# Fitting an antibody to a charged methyltransferase surface

How does an antibody grip a site where positive and negative side chains lie close together? Charges that suit one neighbor may repel another, and any polar group that gives up water needs a new partner. Here the site spans loops and helices of an Endozoicomonas methyltransferase, possibly one domain of the protein.

Target: MAIIDILPSNLSGNVMELGCGWGHLIPMLREKYPDNKIEFWERSPIPATFTRVVYGIDVKRKDFFDANYSNAELIICYLFPDGMKRIETDIIPQLPKGCWVLTHTFSLSGRKPVQVIKADDLYKTPVYLYQIL

Starting antibody variable domains: VH: EVQLQESGPSLVKPSQTLSLTCSVTGDSITSDDWSWIRKFPGNKLEYMGYILYTGSTDYHPSLKSRISITRDTSKNQHYLQLSSVTTEDTATYYCANTRGDYWGEGTLVTVSA VL: DIVLTQSPATLSVTPGDSVSLSCRASQSVNKNLHWYQQKSHESPRLLIKYVSILESGIPSRFSGSGSGTDFTLSINSVETEDFGMYFCQQRFDGQRTFGGGTKLEIK

The two are predicted to dock like this:
Amino acid sequence: MAIIDILPSNLSGNVMELGCGWGHLIPMLREKYPDNKIEFWERSPIPATFTRVVYGIDVKRKDFFDANYSNAELIICYLFPDGMKRIETDIIPQLPKGCWVLTHTFSLSGRKPVQVIKADDLYKTPVYLYQIL
Amino acid sequence: EVQLQESGPSLVKPSQTLSLTCSVTGDSITSDDWSWIRKFPGNKLEYMGYILYTGSTDYHPSLKSRISITRDTSKNQHYLQLSSVTTEDTATYYCANTRGDYWGEGTLVTVSA
Amino acid sequence: DIVLTQSPATLSVTPGDSVSLSCRASQSVNKNLHWYQQKSHESPRLLIKYVSILESGIPSRFSGSGSGTDFTLSINSVETEDFGMYFCQQRFDGQRTFGGGTKLEIK
């Protein structure tokens, strides 16, 4: 619930979820962005296969560090701290100006978020929203 | 300190399978993503493919019918197999991580009758 | 395939000179362009990632610039340890290709 409230409205470009796992955000993202291209990326084969079968969608399993970010307007990611460091060094430099980045649980260390919220879950997990300047 | 070392035969006959090992020390291979690159005579580099920490692989389209990259996490090694080799596969073969900040020393493989 | 064309093929200089090496892509690679050095009898060494970000431990005399299709590696005041091959690499859109290289040699 809280995540959908801070996501930007009226995007015309691509939405990309990096590390979609078991697909728990897919229904919400499809509802929020019904007309946008949404890419779901999961590098782990078992969660990727589950998500593909359960939701009937294409889940990209390749290395998303080499994905095409030229038309990205929103990046949603949830990775462990080592993966988040790689996001900051290897993905952020590729993003267009104005692109939004939402991180779940872990923050980007080199940037100040535009907004921070607590997810509506048992642990009140922090969610961070950034915009590439 | 992460270190990579290639090993395998230096001479392979045409039509055989080239098999190389990359041994990694200083960290677990499950902590990174790994790739194979080769350098032809004349200083031309070709990226051959990778294996992610999850075990997922992807290969250069021109090689994907002949190439296999695998790993053994208990030995902390990853492997390159290239089948049906020709003299055009003569090159120095390197293993590296996909970020390109760790490289093996490279091993020259000559394909000759 | 994205072709990277490096020029010149060979660049002969005296230590202390400043030089620029060119890498041109056949189509846009956005900012996903990287530079490697390879000295004689050594493995490639990553110098610069994403056009202009120096790797840790790389001397500040190295710098990178460009975007889209045209990229430049600059070395301010070449030192004797800098002689060798220089390769650009693109990693755009799931592809990875290298340029043909520029040999930097002592005059």
């Amino acid at each position: 619930m809280a995540i959908i409230d801070i996501l930007p409205s009226n995007l015309s470009g691509n939405v990309m979820e990096l590390g979609c796992g078991w697909g728990h955000l897919i229904p919400m993202l499809r509802e929020k962005y019904p007309d946008n291209k949404i890419e779901f990326w999961e590098r782990s084969p078992i969660p990727a296969t589950f998500t593909r079968v359960v939701y009937g969608i294409d889940v990209k399993r390749k290395d998303f560090f080499d994905a095409n970010y030229s038309n990205a307007e929103l990046i949603i990611c949830y990775l462990f701290p080592d993966g988040m460091k790689r996001i900051e060094t290897d993905i952020i430099p590729q993003l267009p100006k104005g692109c939004w980045v939402l991180t779940h649980t872990f923050s980007l260390s080199g940037r100040k978020p535009v907004q921070v919220i607590k997810a509506d879950d048992l642990y009140k997990t922090p969610v961070y929203l950034y915009q590439i300047l | 300190e992460v270190q990579l070392q290639e090993s395998g035969p230096s001479l392979v006959k045409p039509s055989q399978t080239l098999s190389l090992t990359c041994s990694v020390t200083g960290d677990s291979i499950t902590s990174d993503d790994w790739s194979w690159i080769r350098k032809f005579p004349g200083n031309k580099l070709e990226y051959m493919g990778y294996i992610l920490y999850t075990g997922s692989t992807d290969y250069h389209p021109s090689l994907k019918s002949r190439i296999s990259i695998t790993r053994d996490t208990s030995k902390n090694q990853h492997y390159l197999q290239l089948s049906s080799v020709t003299t055009e596969d003569t090159a120095t073969y390197y293993c590296a991580n996909t970020r390109g900040d760790y490289w093996g020393e490279g091993t020259l493989v000559t394909v000759s009758a | 395939d994205i072709v990277l064309t490096q020029s010149p093929a060979t660049l002969s200089v005296t230590p202390g000179d400043s030089v620029s090496l060119s890498c041109r892509a056949s189509q846009s690679v956005n900012k996903n362009l990287h530079w490697y050095q390879q000295k004689s009898h050594e493995s490639p060494r990553l110098l610069i990632k994403y056009v202009s970000i120096l790797e840790s431990g790389i001397p500040s005399r190295f710098s990178g610039s460009g975007s889209g299709t045209d990229f430049t590696l600059s070395i301010n005041s070449v030192e004797t340890e800098d002689f060798g091959m220089y390769f650009c690499q693109q990693r755009f859109d799931g592809q990875r290709t290298f340029g043909g290289g520029t040999k930097l040699e002592i005059k």

All structures and binding effects are computed estimates that only experiments could confirm. Residues are numbered sequentially along each chain. Each trial modifies the reference, meaning the best design so far, initially the starting antibody.

## 1. Heavy-chain T98I / light-chain Y50V

Should we worry that T98I/Y50V might wreck binding? Yes, binding is predicted to worsen greatly. Light-chain Y50, in CDR-L2, hydrogen-bonds to the target's D90 backbone and rests against D90, P93 and Q94, while heavy-chain T98 only grazes target D63 and R86. The variant has no reliable pose. Valine lacks tyrosine's ring and hydroxyl, but either substitution could be responsible.

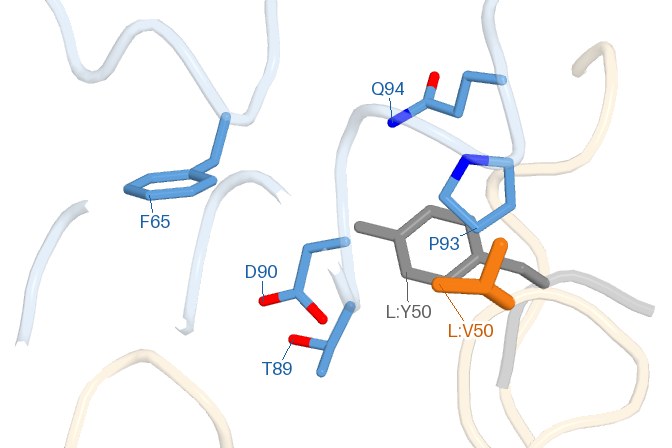
Light-chain Y50V near target D90, P93 and Q94, with the old side chain gray, the new one orange and target residues blue. Only one of the repeated predictions is pictured each time, with dashes for its possible hydrogen bonds; the description keeps to bonds found in a majority of the models.

## 2. Heavy-chain D33N / light-chain D93V

Does D33N/D93V bring stronger binding? No, predicted binding weakens sharply, and the pose becomes uncertain. Heavy-chain D33, in CDR-H1, forms salt bridges with target R43 and R86, which neutral asparagine cannot do. Light-chain D93, in CDR-L3, touches target N68 and makes a backbone-to-backbone hydrogen bond with D66, which branched valine might disturb. Their effects cannot be separated.

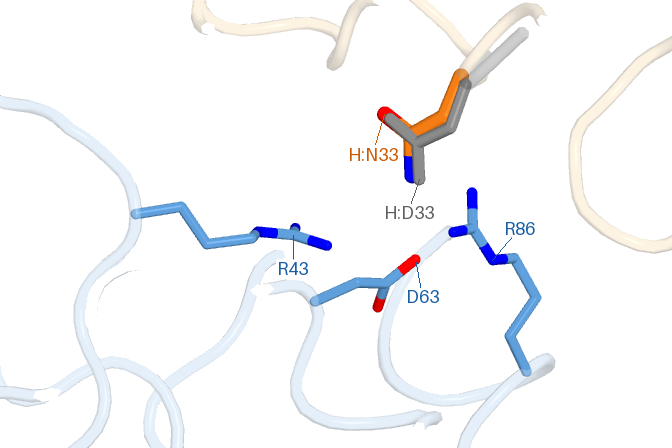
Heavy-chain D33N with target R43, D63 and R86.

## 3. Light-chain N30Y/K49R

Would N30Y/K49R make the binder better? Probably not; the prediction is far worse, with no trustworthy placement. Light-chain N30, in CDR-L1, brushes target S70 and Q94, and framework K49 pairs with target D90. Arginine keeps the charge, so added bulk or altered geometry at either position may be the trouble.

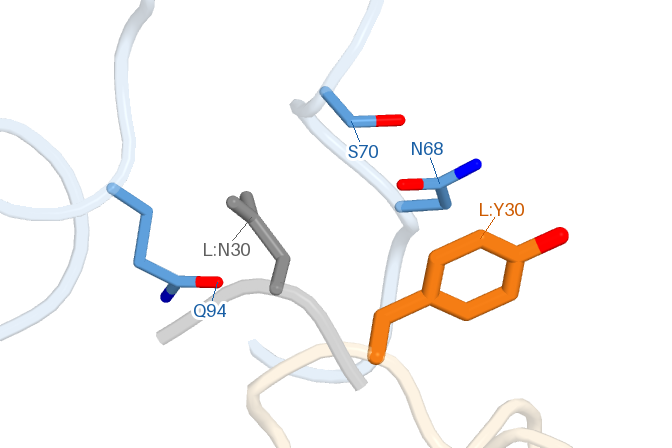
Light-chain N30Y with target N68, S70 and Q94.

## 4. Light-chain Y50M/F92R

Would Y50M/F92R be preferred for engaging the target? No, the reference is expected to bind far better. Methionine lacks light-chain Y50's flat ring and hydroxyl, while arginine puts a charge where light-chain F92 lies against target N68. With no dependable pose, either loss remains a plausible cause.

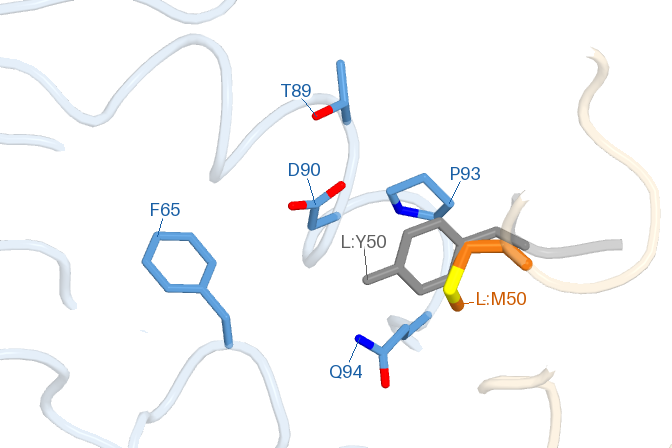
Light-chain Y50M with target D90, P93 and Q94.

## 5. Heavy-chain Y53F / light-chain D93T

True or false: Y53F/D93T makes a weaker binder. True, it is predicted to be much weaker, and no clear pose emerges. Heavy-chain Y53, in CDR-H2, leans on target R43, and phenylalanine removes only its hydroxyl. Threonine removes light-chain D93's charge beside target N68. The contacts do not explain so large a drop.

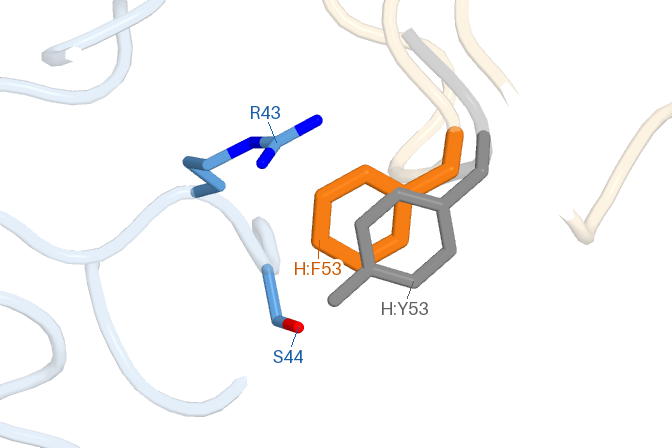
Heavy-chain Y53F laid onto the earlier design's pose, near target R43 and S44.

## 6. Heavy-chain D58I / light-chain R96K

After D58I/R96K, does the antibody bind more or less avidly? Far less avidly, by prediction, with no settled pose. Heavy-chain D58 forms a salt bridge with target K62, as light-chain R96 does with target D66. Isoleucine cannot keep the first, and lysine may fit the second poorly without arginine's broad guanidinium group.

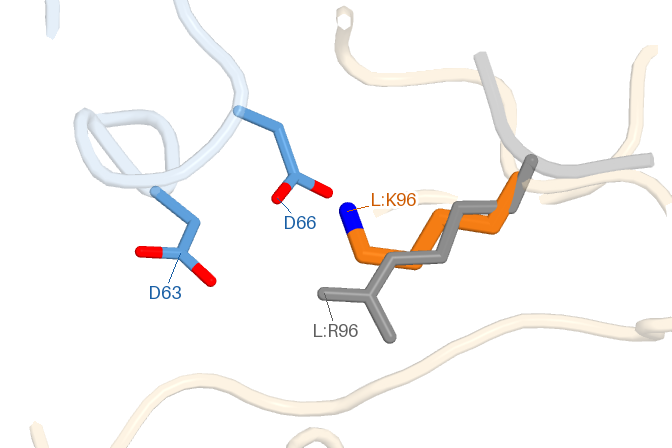
Light-chain R96K laid onto the earlier design's pose, near target D63 and D66.

## 7. Heavy-chain S56Y

Should we worry that S56Y might wreck binding? No, it is predicted to enhance it. In CDR-H2, serine hydrogen-bonds to target R61, whereas tyrosine lies against both R61 and K62. A broad ring suits long basic side chains, and the added coverage probably outweighs the lost bond. This variant becomes the reference.

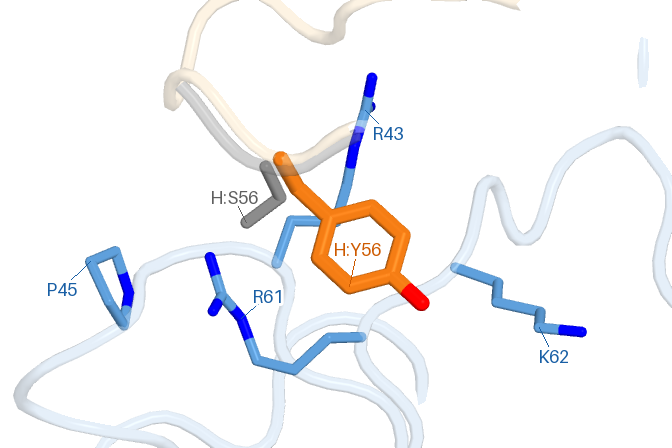
Heavy-chain S56Y with target R43, P45, R61 and K62.

## 8. Heavy-chain Y56V

Does Y56V bring stronger binding? No, modelled binding weakens. Valine contacts target P45 and gives up R61 and K62. This suggests that a small hydrophobic group cannot replace a ring that reaches the basic pair. Tyrosine stays.

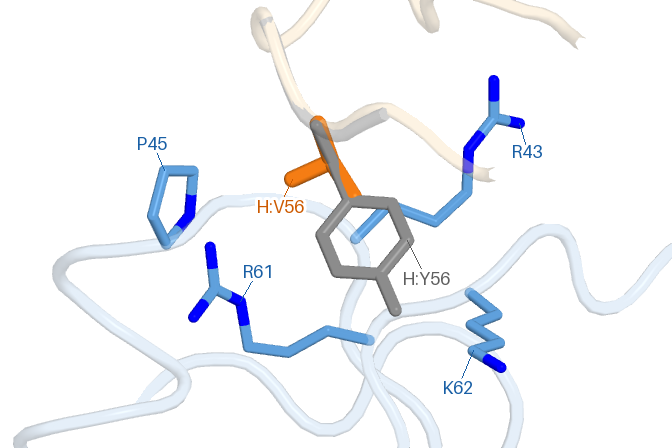
Heavy-chain Y56V with target R43, P45, R61 and K62.

## 9. Light-chain Y50Q

Would Y50Q make the binder better? Probably not; it is computed to be far worse. This substitution alone leaves the antibody without a convincing pose. Glutamine can donate hydrogen bonds, so polarity is apparently insufficient: tyrosine's rigid ring probably matters for covering target D90, P93 and Q94 and aiming its hydroxyl.

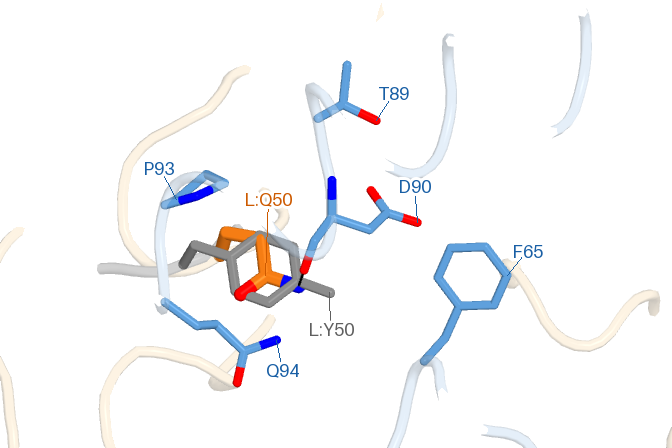
Light-chain Y50Q with target D90, P93 and Q94.

## 10. Heavy-chain T30D

Would T30D be preferred for engaging the target? No; neither design is predicted to bind appreciably better. Neither side chain at this CDR-H1 position makes lasting target contact. Heavy-chain D58 loses its packing against target K62, at no evident cost. The reference stands.

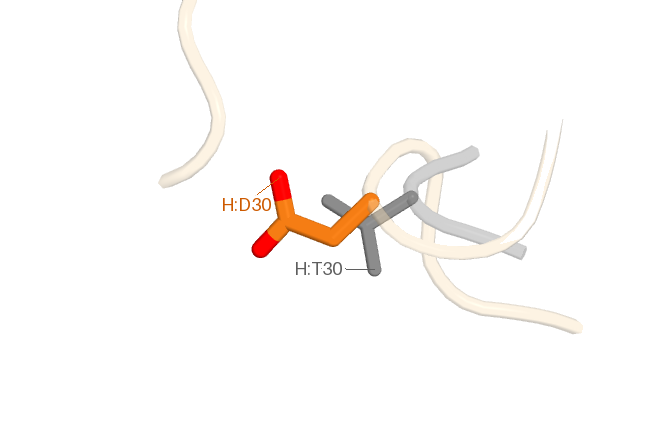
Heavy-chain T30D, with no target residue close enough to draw.

## 11. Heavy-chain I29V

True or false: I29V makes a weaker binder. False; its predicted binding barely shifts. Neither residue touches the target consistently, and CDR-H1 seems to tolerate losing one carbon here. The substitution is not kept.

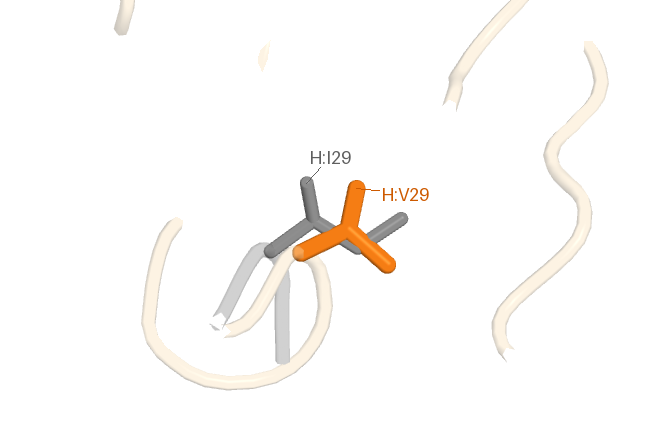
Heavy-chain I29V, with no target residue close enough to draw.

## 12. Light-chain Y50N/D93K

After Y50N/D93K, does the antibody bind more or less avidly? Far less avidly, the prediction suggests, and its placement is unresolved. Asparagine is probably too short to span target D90, P93 and Q94. Lysine also reverses the charge beside target D66 and N68, but trial 9 shows that replacing light-chain Y50 can suffice for such a drop.

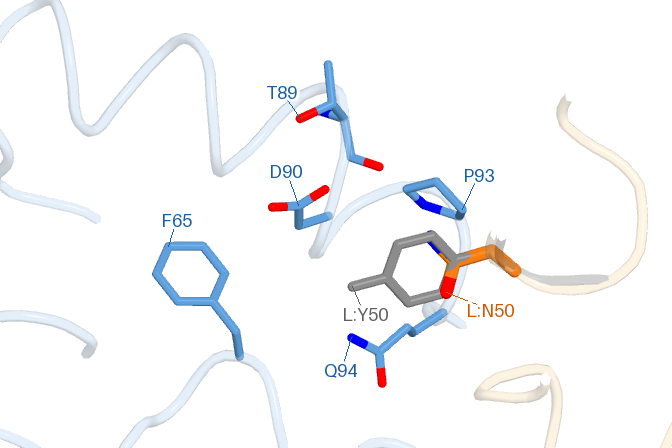
Light-chain Y50N laid onto the earlier design's pose, near target D90, P93 and Q94.

## 13. Heavy-chain T30D/Y53D

Should we worry that T30D/Y53D might wreck binding? No, it is predicted to enhance it greatly. Heavy-chain D53 forms a salt bridge with target R43, where tyrosine only rested against it, while D30 still has no steady partner. Since T30D alone changes little in trial 10, the new charge pair probably drives the gain. Both substitutions enter the reference.

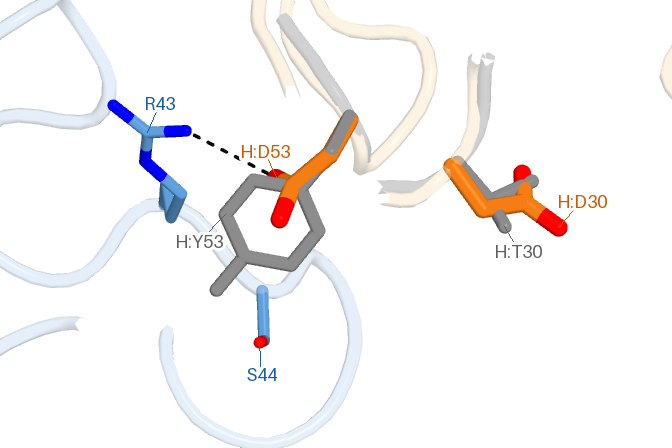
Heavy-chain Y53D/T30D with target R43 and S44.

## 14. Light-chain R91T

Does R91T bring stronger binding? No, predicted binding weakens. Both residues at this CDR-L3 position merely graze target D66. The variant even gains contacts: heavy-chain R99 pairs with target D90, and light-chain N32 and Y50 engage target Q94 further. These do not explain the decline, though arginine might support the loop or attract D66 from a distance.

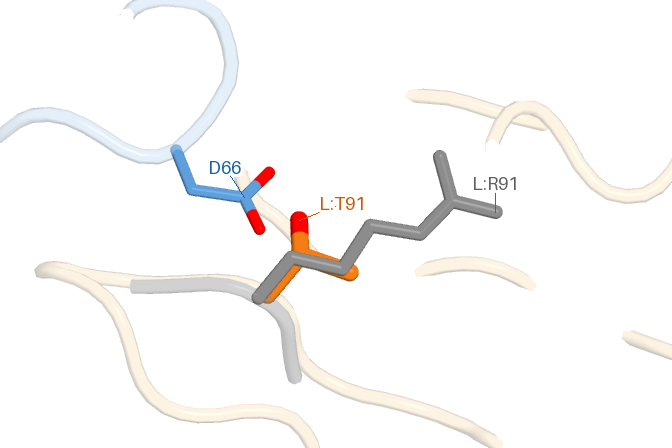
Light-chain R91T with target D66.

## 15. Light-chain F92L/R96H

Would F92L/R96H make the binder better? Probably not; the prediction is worse. Leucine still touches target N68, but mostly neutral histidine turns the salt bridge with target D66 into a hydrogen bond. Light-chain N30 gains contact with target S70, while light-chain N32 loses its bond to Q94, and packing on K62 and N68 thins. The weaker charge pairing is a plausible but unisolated cause.

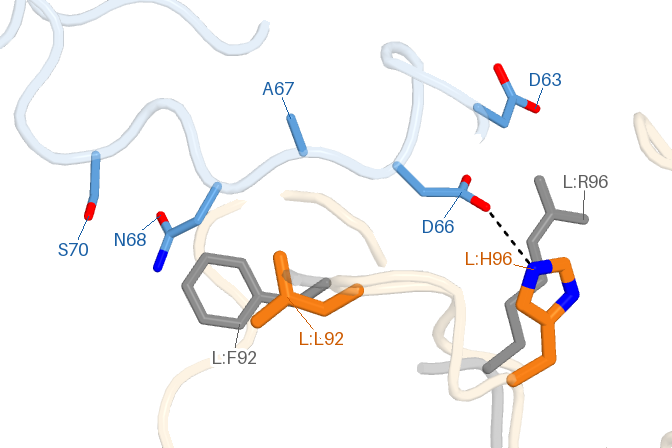
Light-chain F92L/R96H with target D63, D66, A67, N68 and S70.

## 16. Heavy-chain L52I / light-chain N30E

Would L52I/N30E be preferred for engaging the target? No, the reference is expected to bind far better, and the variant cannot be placed reliably. Heavy-chain L52 nestles against target R43 and D63, where isoleucine's earlier branch may fit badly. Light-chain N30 now hydrogen-bonds to the target's Q94 backbone, and glutamate changes both reach and charge. Either could contribute.

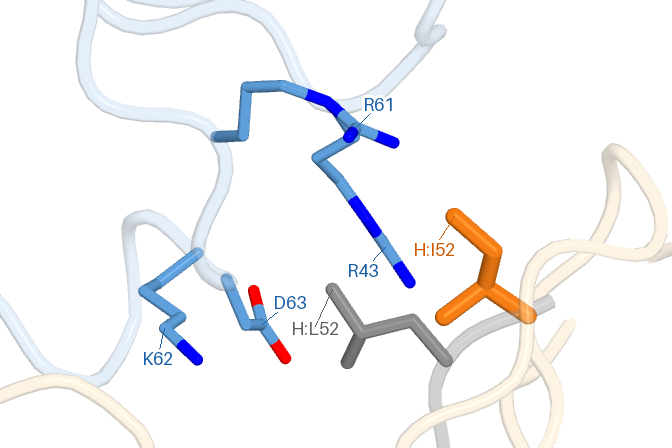
Heavy-chain L52I with target R43, R61, K62 and D63.

## 17. Heavy-chain L52S/Y56T

True or false: L52S/Y56T makes a weaker binder. True, it is predicted to be much weaker, without a credible pose. Both substitutions shrink CDR-H2 side chains, probably uncovering target R43 and D63 at position 52, and R61 and K62 at position 56. Their separate costs are unknown.

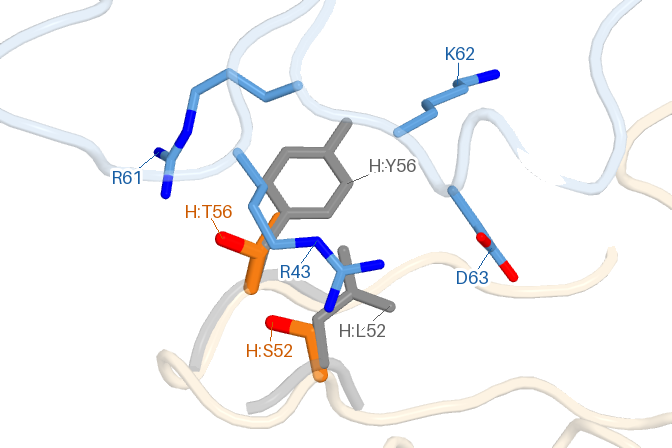
Heavy-chain L52S/Y56T laid onto the earlier design's pose, near target R43, R61, K62 and D63.

## What the target wants

The best design comes from trial 13 and carries heavy-chain T30D/Y53D/S56Y. It is predicted to bind far better than the start, with a confidently modelled interface.

Final sequences: VH: EVQLQESGPSLVKPSQTLSLTCSVTGDSIDSDDWSWIRKFPGNKLEYMGYILDTGYTDYHPSLKSRISITRDTSKNQHYLQLSSVTTEDTATYYCANTRGDYWGEGTLVTVSA VL: DIVLTQSPATLSVTPGDSVSLSCRASQSVNKNLHWYQQKSHESPRLLIKYVSILESGIPSRFSGSGSGTDFTLSINSVETEDFGMYFCQQRFDGQRTFGGGTKLEIK

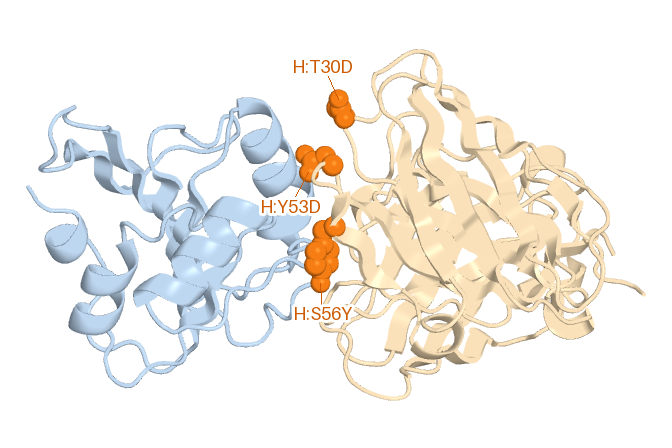
The final complex, with the target pale blue, the antibody pale orange and side chains that differ from the start as orange spheres.

The predictions favor an acid at heavy-chain 53 facing target R43, and aromatic rings at heavy-chain 56 over R61 and K62 and at light-chain 50 over D90, P93 and Q94. Tyrosine serves best at both ring positions. Light-chain R91 is also worth keeping despite its scant contact, while heavy-chain 29 and 30 tolerate the changes tried.

The modelled interface also rests on salt bridges from heavy-chain D33 to target R43 and R86, heavy-chain D58 to K62, light-chain K49 to D90, and light-chain R96 to D66. Heavy-chain L52 and light-chain F92 supply packing, and the light-chain D93 and G94 backbone holds target D66. Evidence for these is less direct, coming from paired substitutions or contacts alone.

The predictions argue against trading the two tyrosines for smaller or flexible side chains, neutralizing paired charges, or assuming that extra contacts mean stronger binding.